# A nanobody against the helices and loops of a DUF3253 protein

A phenylalanine on a helix marks the site considered here, on a DUF3253 domain-containing protein from an Anaerolineales bacterium. Every complementarity-determining region (CDR) of the starting binder, a 123-residue nanobody, reaches this residue. All structures and effects described below are computed predictions, not measurements.

Target sequence: MSSKKYTKKISDEEVRETILQMCSAAGTDSSVKPEDIAIEIYPEEWQSVLKRVRLFAKQLALTNEIEILRKGQPVDPNDFKGLIRLRVTEAFLNGDNERANLSIA

Starting nanobody: QVQLVESGGGLAKPGGSLRLSCVATGTVSLIQSAGWYRQAPGKDRELVAEIKIGGETNYADSVKGRFTISRDDAKNAVYLQMSDLKSEDTAVYYCNIRIIQFPPSGIYTRDYWGQGTRVTVSS

Computed backbone of the complex, before any changes:
């Protein structure tokens, strides 16, 4: 019997939020390891979320919220391997992302 | 479904101080940016101060050195500390919070506005 009532449930939204928050805090002159993001989300079993972190990092890179770096250089989000780091884009920091303009009366 | 609650406005004397607060309630995810705008009678609404995710700030020239914007993401709150107030600062102040939405793919941002809080600086 699973003991899921005591296990933290981590949503896809929480993973994407944590990637963007940590990369934004690091800024465009630095970068963040996927492992550190996983540790922030679920320190007790961070390895269990690392694959999801890498998956959502790919998605965020394809939509230009972040860049995936290898040895300090941006790489193709569809073709990366090995040790990577993540860096926020200026476009995301400046709010150039697509807007849902539904908040005005 | 986000609602903004503004507070801290009122009457001040020239040289005085006020602190505006704006708290977002409801389904609040990640705040991409937040700011304060003001509108004086007969004038267009203008940006006063803005703070982005990551901490970068931007101020109107007329308030630089006198006003300080800050955010507390744990409380979903944005603050404007106003010091050395001048009669020209008299206006209705509006909080704006841009919240990131997480559909199944991609992201979107959505702007929310407060109803406004009046600041009057009388000599």
């Amino acid at each position: 019997m699973s003991s899921k009532k005591y296990t933290k449930k981590i949503s896809d939204e929480e993973v994407r939020e944590t990637i963007l928050q940590m990369c934004s805090a690091a800024g465009t002159d630095s970068s963040v390891k996927p492992e550190d993001i996983a540790i922030e989300i679920y320190p007790e079993e961070w390895q269990s979320v690392l694959k999801r972190v890498r998956l959502f990092a790919k998605q965020l890179a394809l939509t230009n919220e972040i860049e995936i770096l290898r040895k300090g250089q941006p790489v193709d989000p569809n073709d990366f391997k090995g040790l990577i780091r993540l860096r926020v884009t200026e476009a995301f920091l400046n709010g150039d992302n697509e807007r849902a303009n539904l908040s005005i009366a | 479904q986000v609602q903004l609650v503004e507070s801290g406005g009122g009457l001040a004397k020239p040289g005085g101080s006020l602190r505006l607060s704006c708290v977002a309630t409801g389904t609040v995810s990640l705040i991409q940016s937040a700011g304060w705008y003001r509108q004086a009678p007969g004038k267009d609404r203008e940006l006063v101060a803005e703070i982005k995710i990551g901490g970068e700030t931007n101020y109107a020239d007329s308030v630089k050195g006198r006003f300080t914007i800050s955010r507390d993401d744990a409380k979903n709150a944005v603050y404007l500390q106003m010091s050395d107030l001048k009669s020209e600062d008299t206006a209705v102040y509006y909080c704006n919070i841009r919240i990131i939405q997480f559909p199944p793919s991609g992201i979107y941002t959505r702007d929310y506005w407060g109803q406004g809080t009046r600041v009057t600086v009388s000599s």

Numbering is sequential along each chain, without an antibody scheme. The phenylalanine is target F92, met by binder Q32, I53, I100 and I107. CDR3 also lies against the target helix bearing R16 and pairs with the backbone of the target loop at E98 and A100. Each step applies a set of binder replacements to the running best.

## CDR3 and the flanking CDR1 and CDR2 contacts

In the starting binder, K52 hydrogen-bonds to target N94, G54 grazes target S24, I107 rests on target E65 and F92, and R110 lies against target L102. The first step evaluates K52R/G54S/I107G/R110E, and the result is predicted to be a far looser binder than the starting design. No reliable pose emerges. Removing the isoleucine side chain may cost packing, but the replacements cannot be separated.

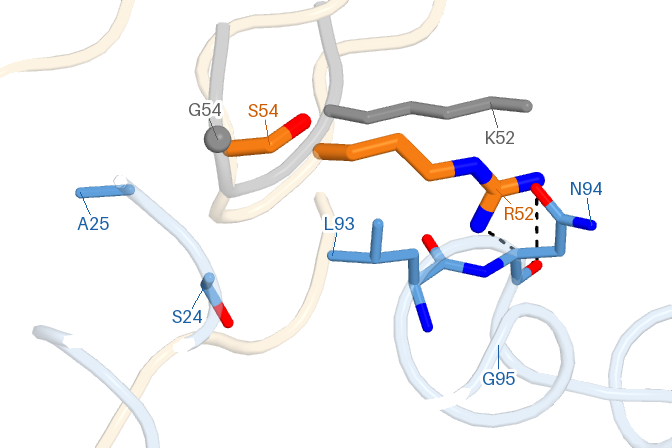
K52R and G54S near target S24, L93 and N94, with old side chains gray, new ones orange and target residues blue. In every panel, a dashed line is a polar contact in that particular model; the discussion ignores those that don't recur across predictions.

Binder Y108 and R110 lie against target A100 and L102, respectively. Y108L/R110Y leaves predicted binding essentially unchanged and is not kept. L108 only brushes target E98, while Y110 meets target A100 and N101, so one tyrosine may be making up for the other.

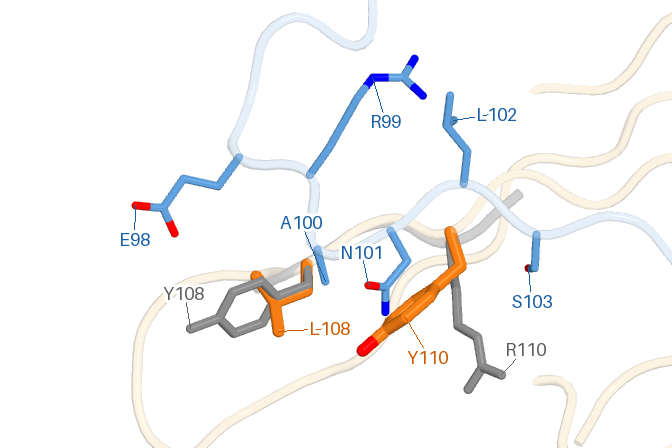
Y108L and R110Y along the target loop from E98 to S103.

Binder L30 sits against target E17, L20 and Q21, and Y108 against target A100. The binder is changed by L30Y/Y108G, and the predicted outcome for binding is a steep decline. The variant cannot be placed with confidence. Tyrosine may crowd the helix, or glycine may make CDR3 too flexible.

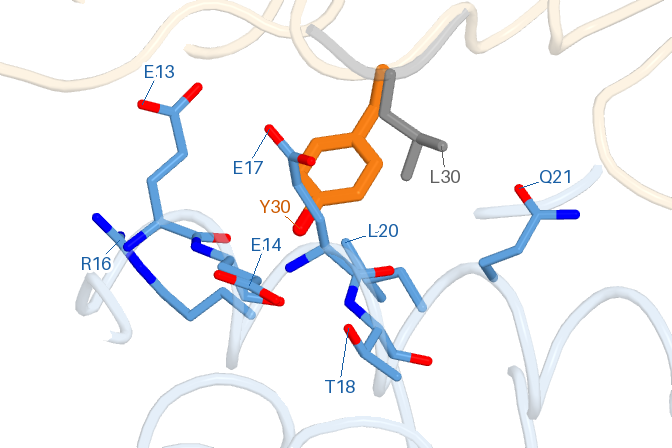
L30Y, laid onto the earlier design's pose, beside target E17, L20 and Q21.

Binder G54 and P104 skim target S24 and R16, respectively, R98 sits near the like charge of target R99, and Y108 touches target A100. Under G54L/R98Q/P104F/Y108F, predicted affinity goes down sharply. With no dependable pose, the cause is unclear, and any relief of charge repulsion appears to be outweighed.

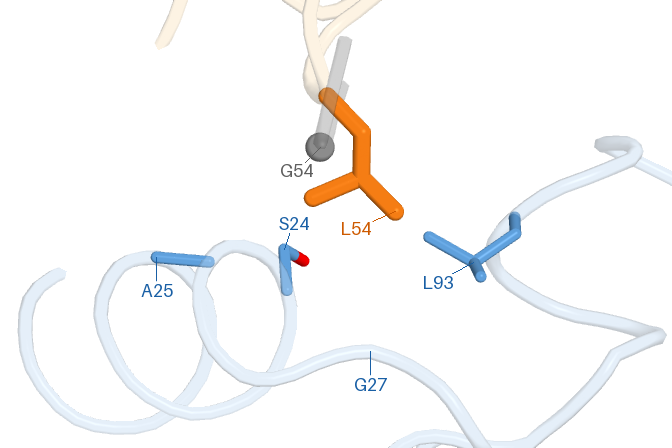
G54L near target S24, A25 and L93.

Binder I107 contacts target E65 and F92, and R110 contacts target L102. Swap in I107T/R110E and the nanobody ends up a much weaker predicted binder. Its placement is again uncertain. The pair makes a hydrophobic contact more polar and reverses a charge, and either or both could matter.

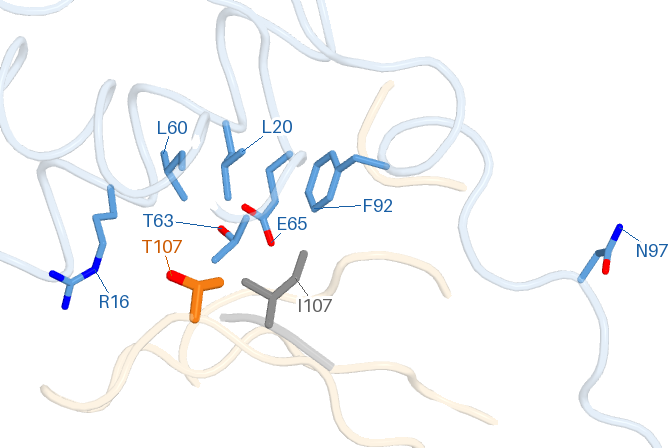
I107T among target L20, L60, E65 and F92.

The next step concerns binder G54, at the edge of target S24; P103, whose backbone bonds to target R16; I107, on target E65 and F92; and T109, paired with the backbone of target E98 and A100. With G54N/P103I/I107T/T109A in place, the target is predicted to be engaged about as well as by the running best, which remains the starting design.

Binder N54 now reaches target S24 and L93, and T107 hydrogen-bonds to target E65. I103 and A109 keep the backbone bonds, and A109 also touches target R99. These gains may balance the hydrogen bonds lost from binder Q32 to target L93 and from binder F102 to target R16.

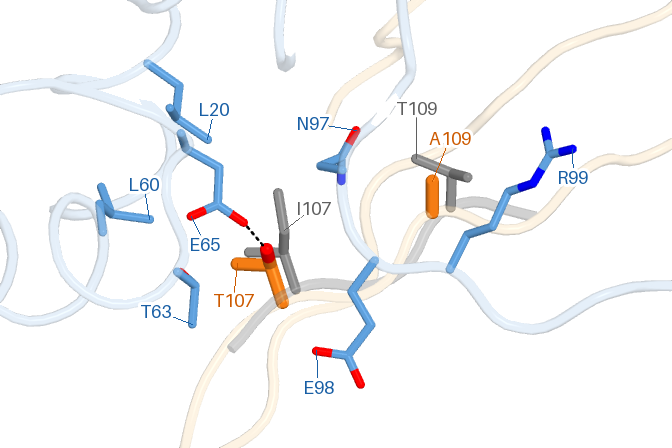
I107T and T109A with target E65, N97, E98 and R99.

## The CDR3 tip and its surroundings

Binder S105 has no lasting contact with the target, while Y108 leans on target A100. The variant under evaluation is S105T/Y108L, and it is a tighter predicted binder than the running best, which it replaces. Neither new residue holds a steady contact, and binder F102 loses its backbone bond to target R16, so the contacts do not explain the gain.

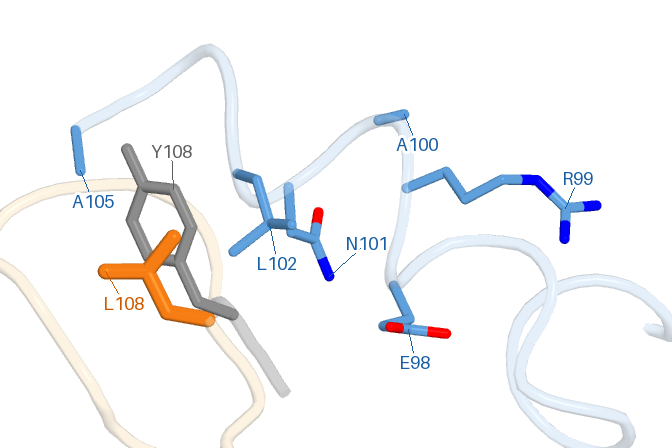
Y108L beside target E98, R99 and A100.

In this new background, binder G54 lightly touches target S24 and L93, and T109 only grazes target E98. G54N/T109A leaves modelled binding about where it was and is set aside. N54 settles against target L93 while A109 has no stable partner, which may amount to an even trade.

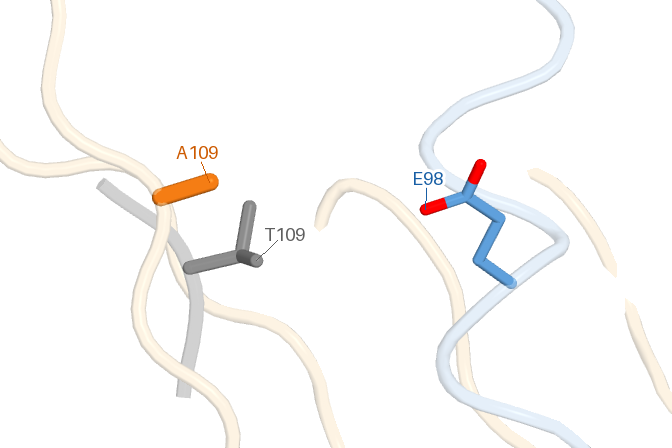
T109A near target E98.

Binder S29 brushes target E13 and E17, the P103 backbone bonds to target R16, G106 skims target R16 and T63, and I107 rests on target E65 and F92. The change is S29G/P103I/G106L/I107T, and the outcome for predicted binding is a large decline. I103 and L106 make no lasting contact, and T107 keeps target E65 but loses F92. Since P103I and I107T were tolerated earlier, their effect probably depends on the surrounding sequence.

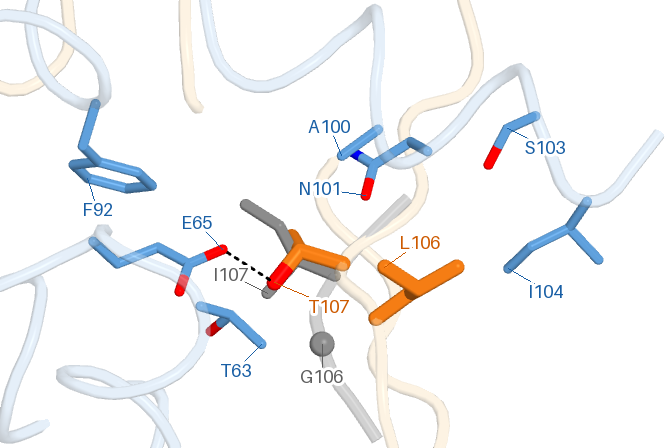
I107T and G106L with target T63, E65 and F92.

Binder L30 now lies on target E17 and Q21, and K52 on target N94; T105 has no steady partner, and G106 just reaches target R16 and T63. Under L30F/K52F/T105W/G106Y, computed affinity falls steeply. No trustworthy pose remains, perhaps because so much added aromatic bulk cannot be accommodated.

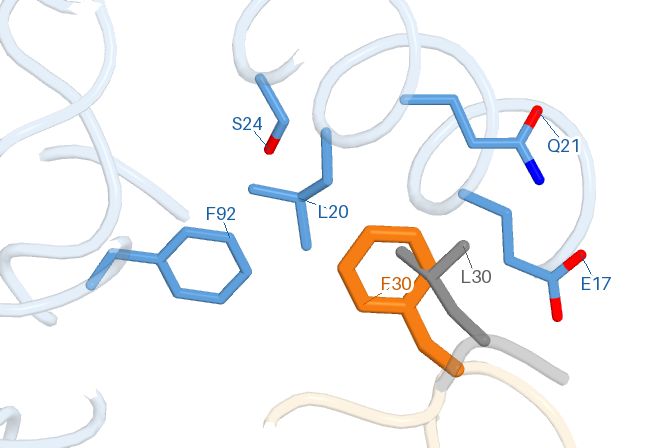
L30F beside target E17, L20 and Q21.

## CDR3 along the target loop

Binder I107 still sits on target E65 and F92, whereas R110 has no persistent contact. Swap in I107V/R110E and the nanobody ends up a weaker binder in the prediction. The pose shifts, V107 retains target E65 without F92, and E110 finds no partner. Valine may be too short to bridge both target residues, although the charge reversal could contribute.

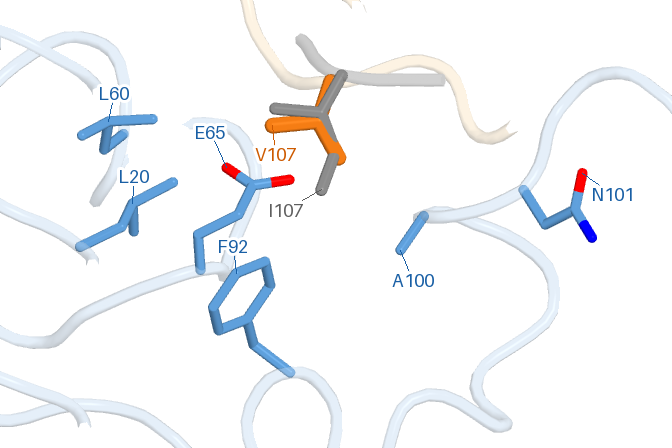
I107V among target L20, L60, E65 and F92.

Binder G54 grazes target S24 and L93, T109 grazes target E98, and neither Q101 nor R110 holds a steady contact. With G54N/Q101R/T109A/R110E in place, the target is predicted to be engaged better than by the running best, and all four replacements are carried forward.

Binder A109 restores backbone pairing with target E98 and A100 and lies against target R99. Binder L108 gains target R99 and A100, Q32 hydrogen-bonds to target N97, and N54 meets target L93. Because G54N/T109A alone was neutral, the gain appears to need Q101R, R110E or both. R101 has no steady contact and E110 only skims target A100, so their influence may run through the conformation of CDR3.

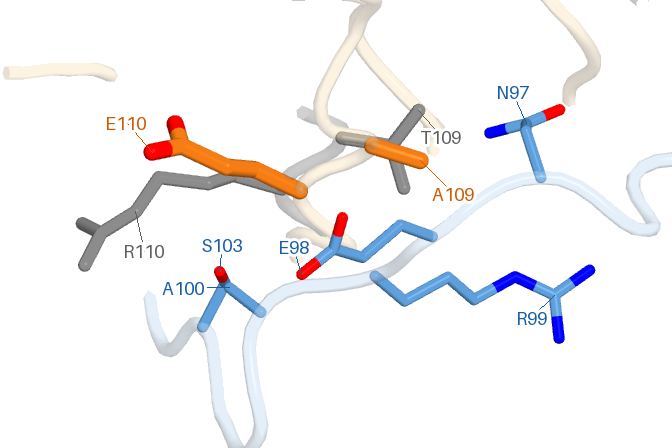
T109A and R110E along target N97, E98, R99 and A100.

Binder I107 now contacts target E65, F92 and N97; L108 and A109 run along target E98 to A100; and D111 brushes target R99. Here I107W/L108Y/A109S/D111H is evaluated, and the result is a far looser predicted binder than the running best. W107 keeps the isoleucine's partners and adds a hydrogen bond to target E65, but Y108 and S109 move toward target N101, and the backbone pairing disappears. The larger side chains may push the paired segments out of register.

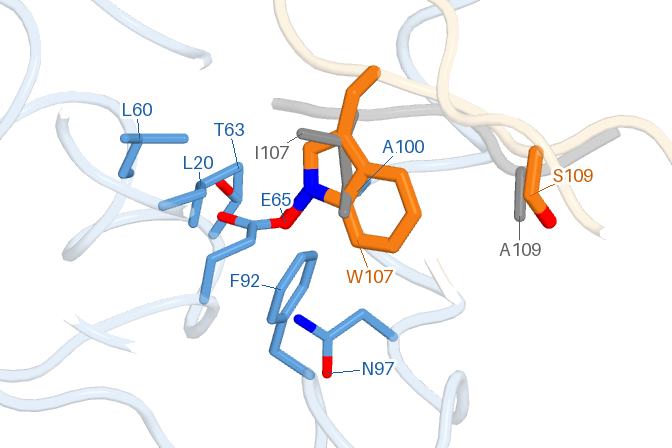
I107W and A109S with target E65, F92, N97 and A100.

Binder G106 makes only glancing contact with target R16 and T63, as does E110 with target A100. G106R/E110Y strengthens predicted binding and gives the new running best. R106 forms a salt bridge with target E98, and Y110 lies against target A100. Both are plausible contributors, one matching an acidic side chain and the other covering a small nonpolar one, but neither is tested alone.

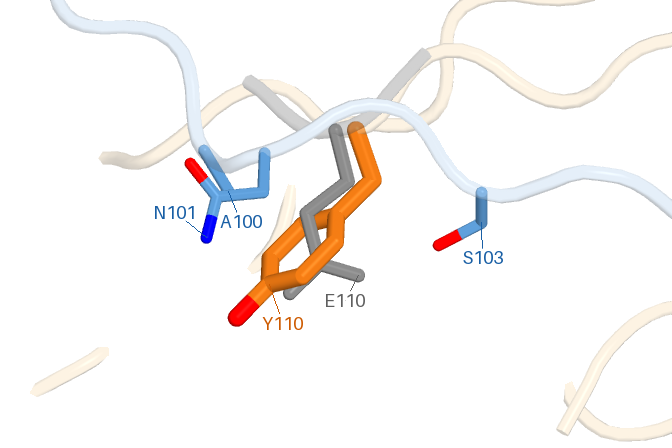
E110Y beside target A100, N101 and S103.

## The charged contacts of CDR3 and their neighbours

Binder R98 lies against target R99 despite their like charges, and I100 rests on target F92. The binder receives R98Y/I100A, and the expected outcome for binding is a severe decline. No pose can be assigned with confidence. Alanine probably leaves the target phenylalanine less covered, and the arginine may supply packing or loop support that outweighs its repulsion.

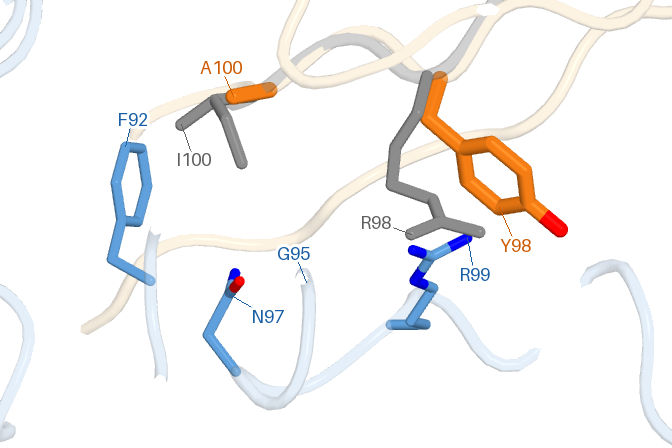
R98Y and I100A with target F92, N97 and R99.

Binder S29 skims target E17, F102 covers target R16, E17 and L20, T105 brushes target R16, Q59 and T63, and D111 now forms a salt bridge with target R99. Under S29K/F102M/T105S/D111Q, predicted affinity drops a long way.

Binder M102 preserves the contacts of F102, but the pose shifts. Q111 loses target R99, R106 loses its salt bridge to target E98, and I107 leaves target F92. Neutralizing the aspartate may loosen this whole stretch, though the other replacements could share the blame.

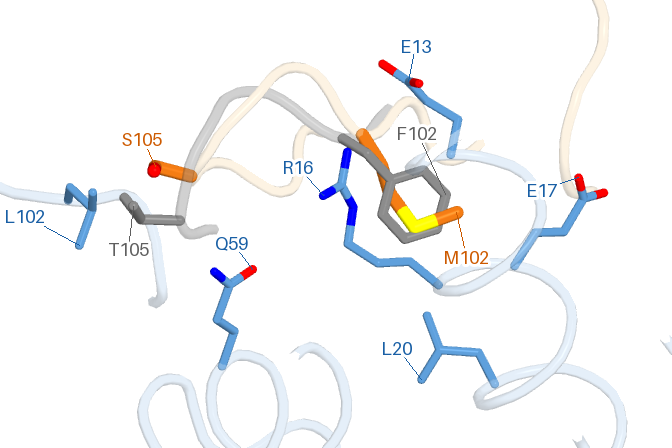
F102M and T105S near target R16, E17, L20 and Q59.

Binder E56 has no stable contact, T105 lightly touches target R16, Q59 and T63, R106 pairs with target E98, and I107 lies on target E65, F92 and N97. Swap in E56K/T105I/R106L/I107T and the design ends up a much weaker predicted binder. L106 gains a backbone bond to target R16 but cannot form the salt bridge, and T107 keeps only target E65. Losing the charge pair and the packing together is a likely cause.

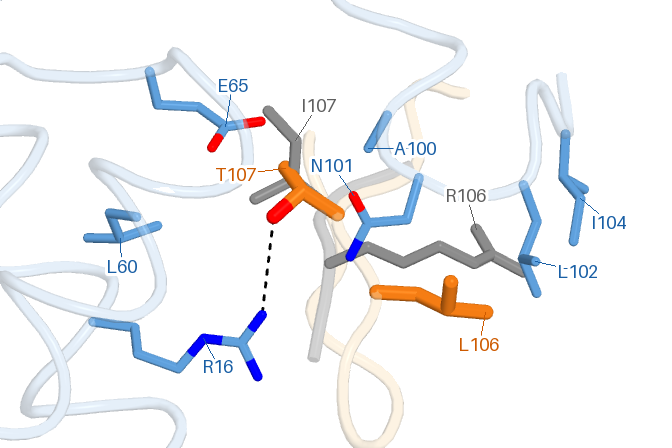
I107T and R106L with target R16, L60 and E65.

Binder R98 adjoins target R99, and R106 is bridged to target E98. With R98Q/R106V in place, the target is predicted to be engaged far worse than by the running best. No reliable pose is found. Valine cannot sustain the salt bridge, which may explain part of the loss, and removing the like charge again brings no evident rescue.

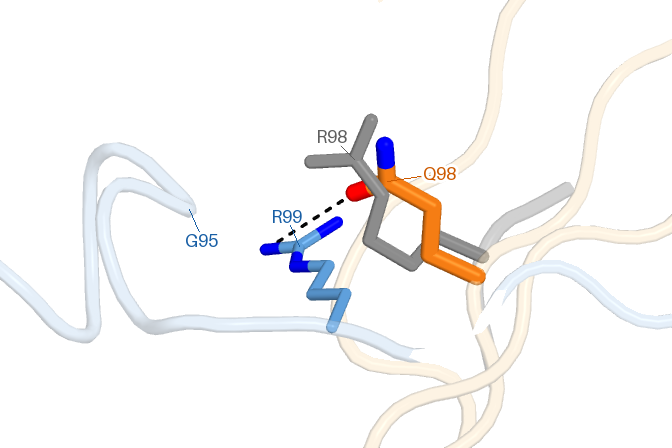
R98Q near target G95 and R99.

## The interface as a whole

The best design overall is the one reached with G106R/E110Y. Relative to the start it carries G54N/Q101R/S105T/G106R/Y108L/T109A/R110Y, and it is predicted to bind far better, through a confidently modelled interface.

Final nanobody: QVQLVESGGGLAKPGGSLRLSCVATGTVSLIQSAGWYRQAPGKDRELVAEIKINGETNYADSVKGRFTISRDDAKNAVYLQMSDLKSEDTAVYYCNIRIIRFPPTRILAYDYWGQGTRVTVSS

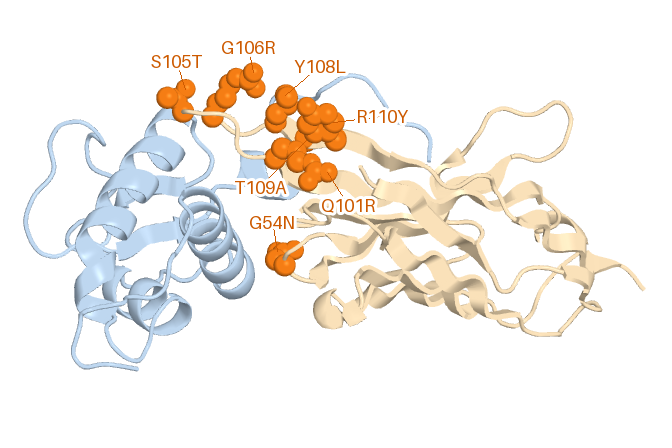
The final complex, with the target pale blue, the binder pale orange and side chains that differ from the start as orange spheres.

The predictions favor a binder that surrounds target F92 with Q32 and the aliphatic I53, I100 and I107, and sets hydrophobic L30 and F102 against the helix around target L20. Binder Q32 and I53 are never varied, so their roles rest on contacts alone. At the edge, polar binder K52 and N54 meet target N94 and L93. Along the target loop, the favored arrangement is a small A109 paired by its backbone with target E98 and A100, flanked by binder L108 and Y110. A basic side chain at binder 106 complements target E98, and an acidic one at binder 111 complements target R99.

The predictions argue against aromatics at binder 30, hydrophobic side chains at 106, loss of the charge at 111, and replacement of R98 merely because it faces another arginine. At binder 107 they favor isoleucine over smaller or larger residues, with threonine tolerated in only one combination. All these preferences come from grouped replacements, and together they favor a CDR3 that keeps its packing on target F92, its backbone register and its salt bridges at once.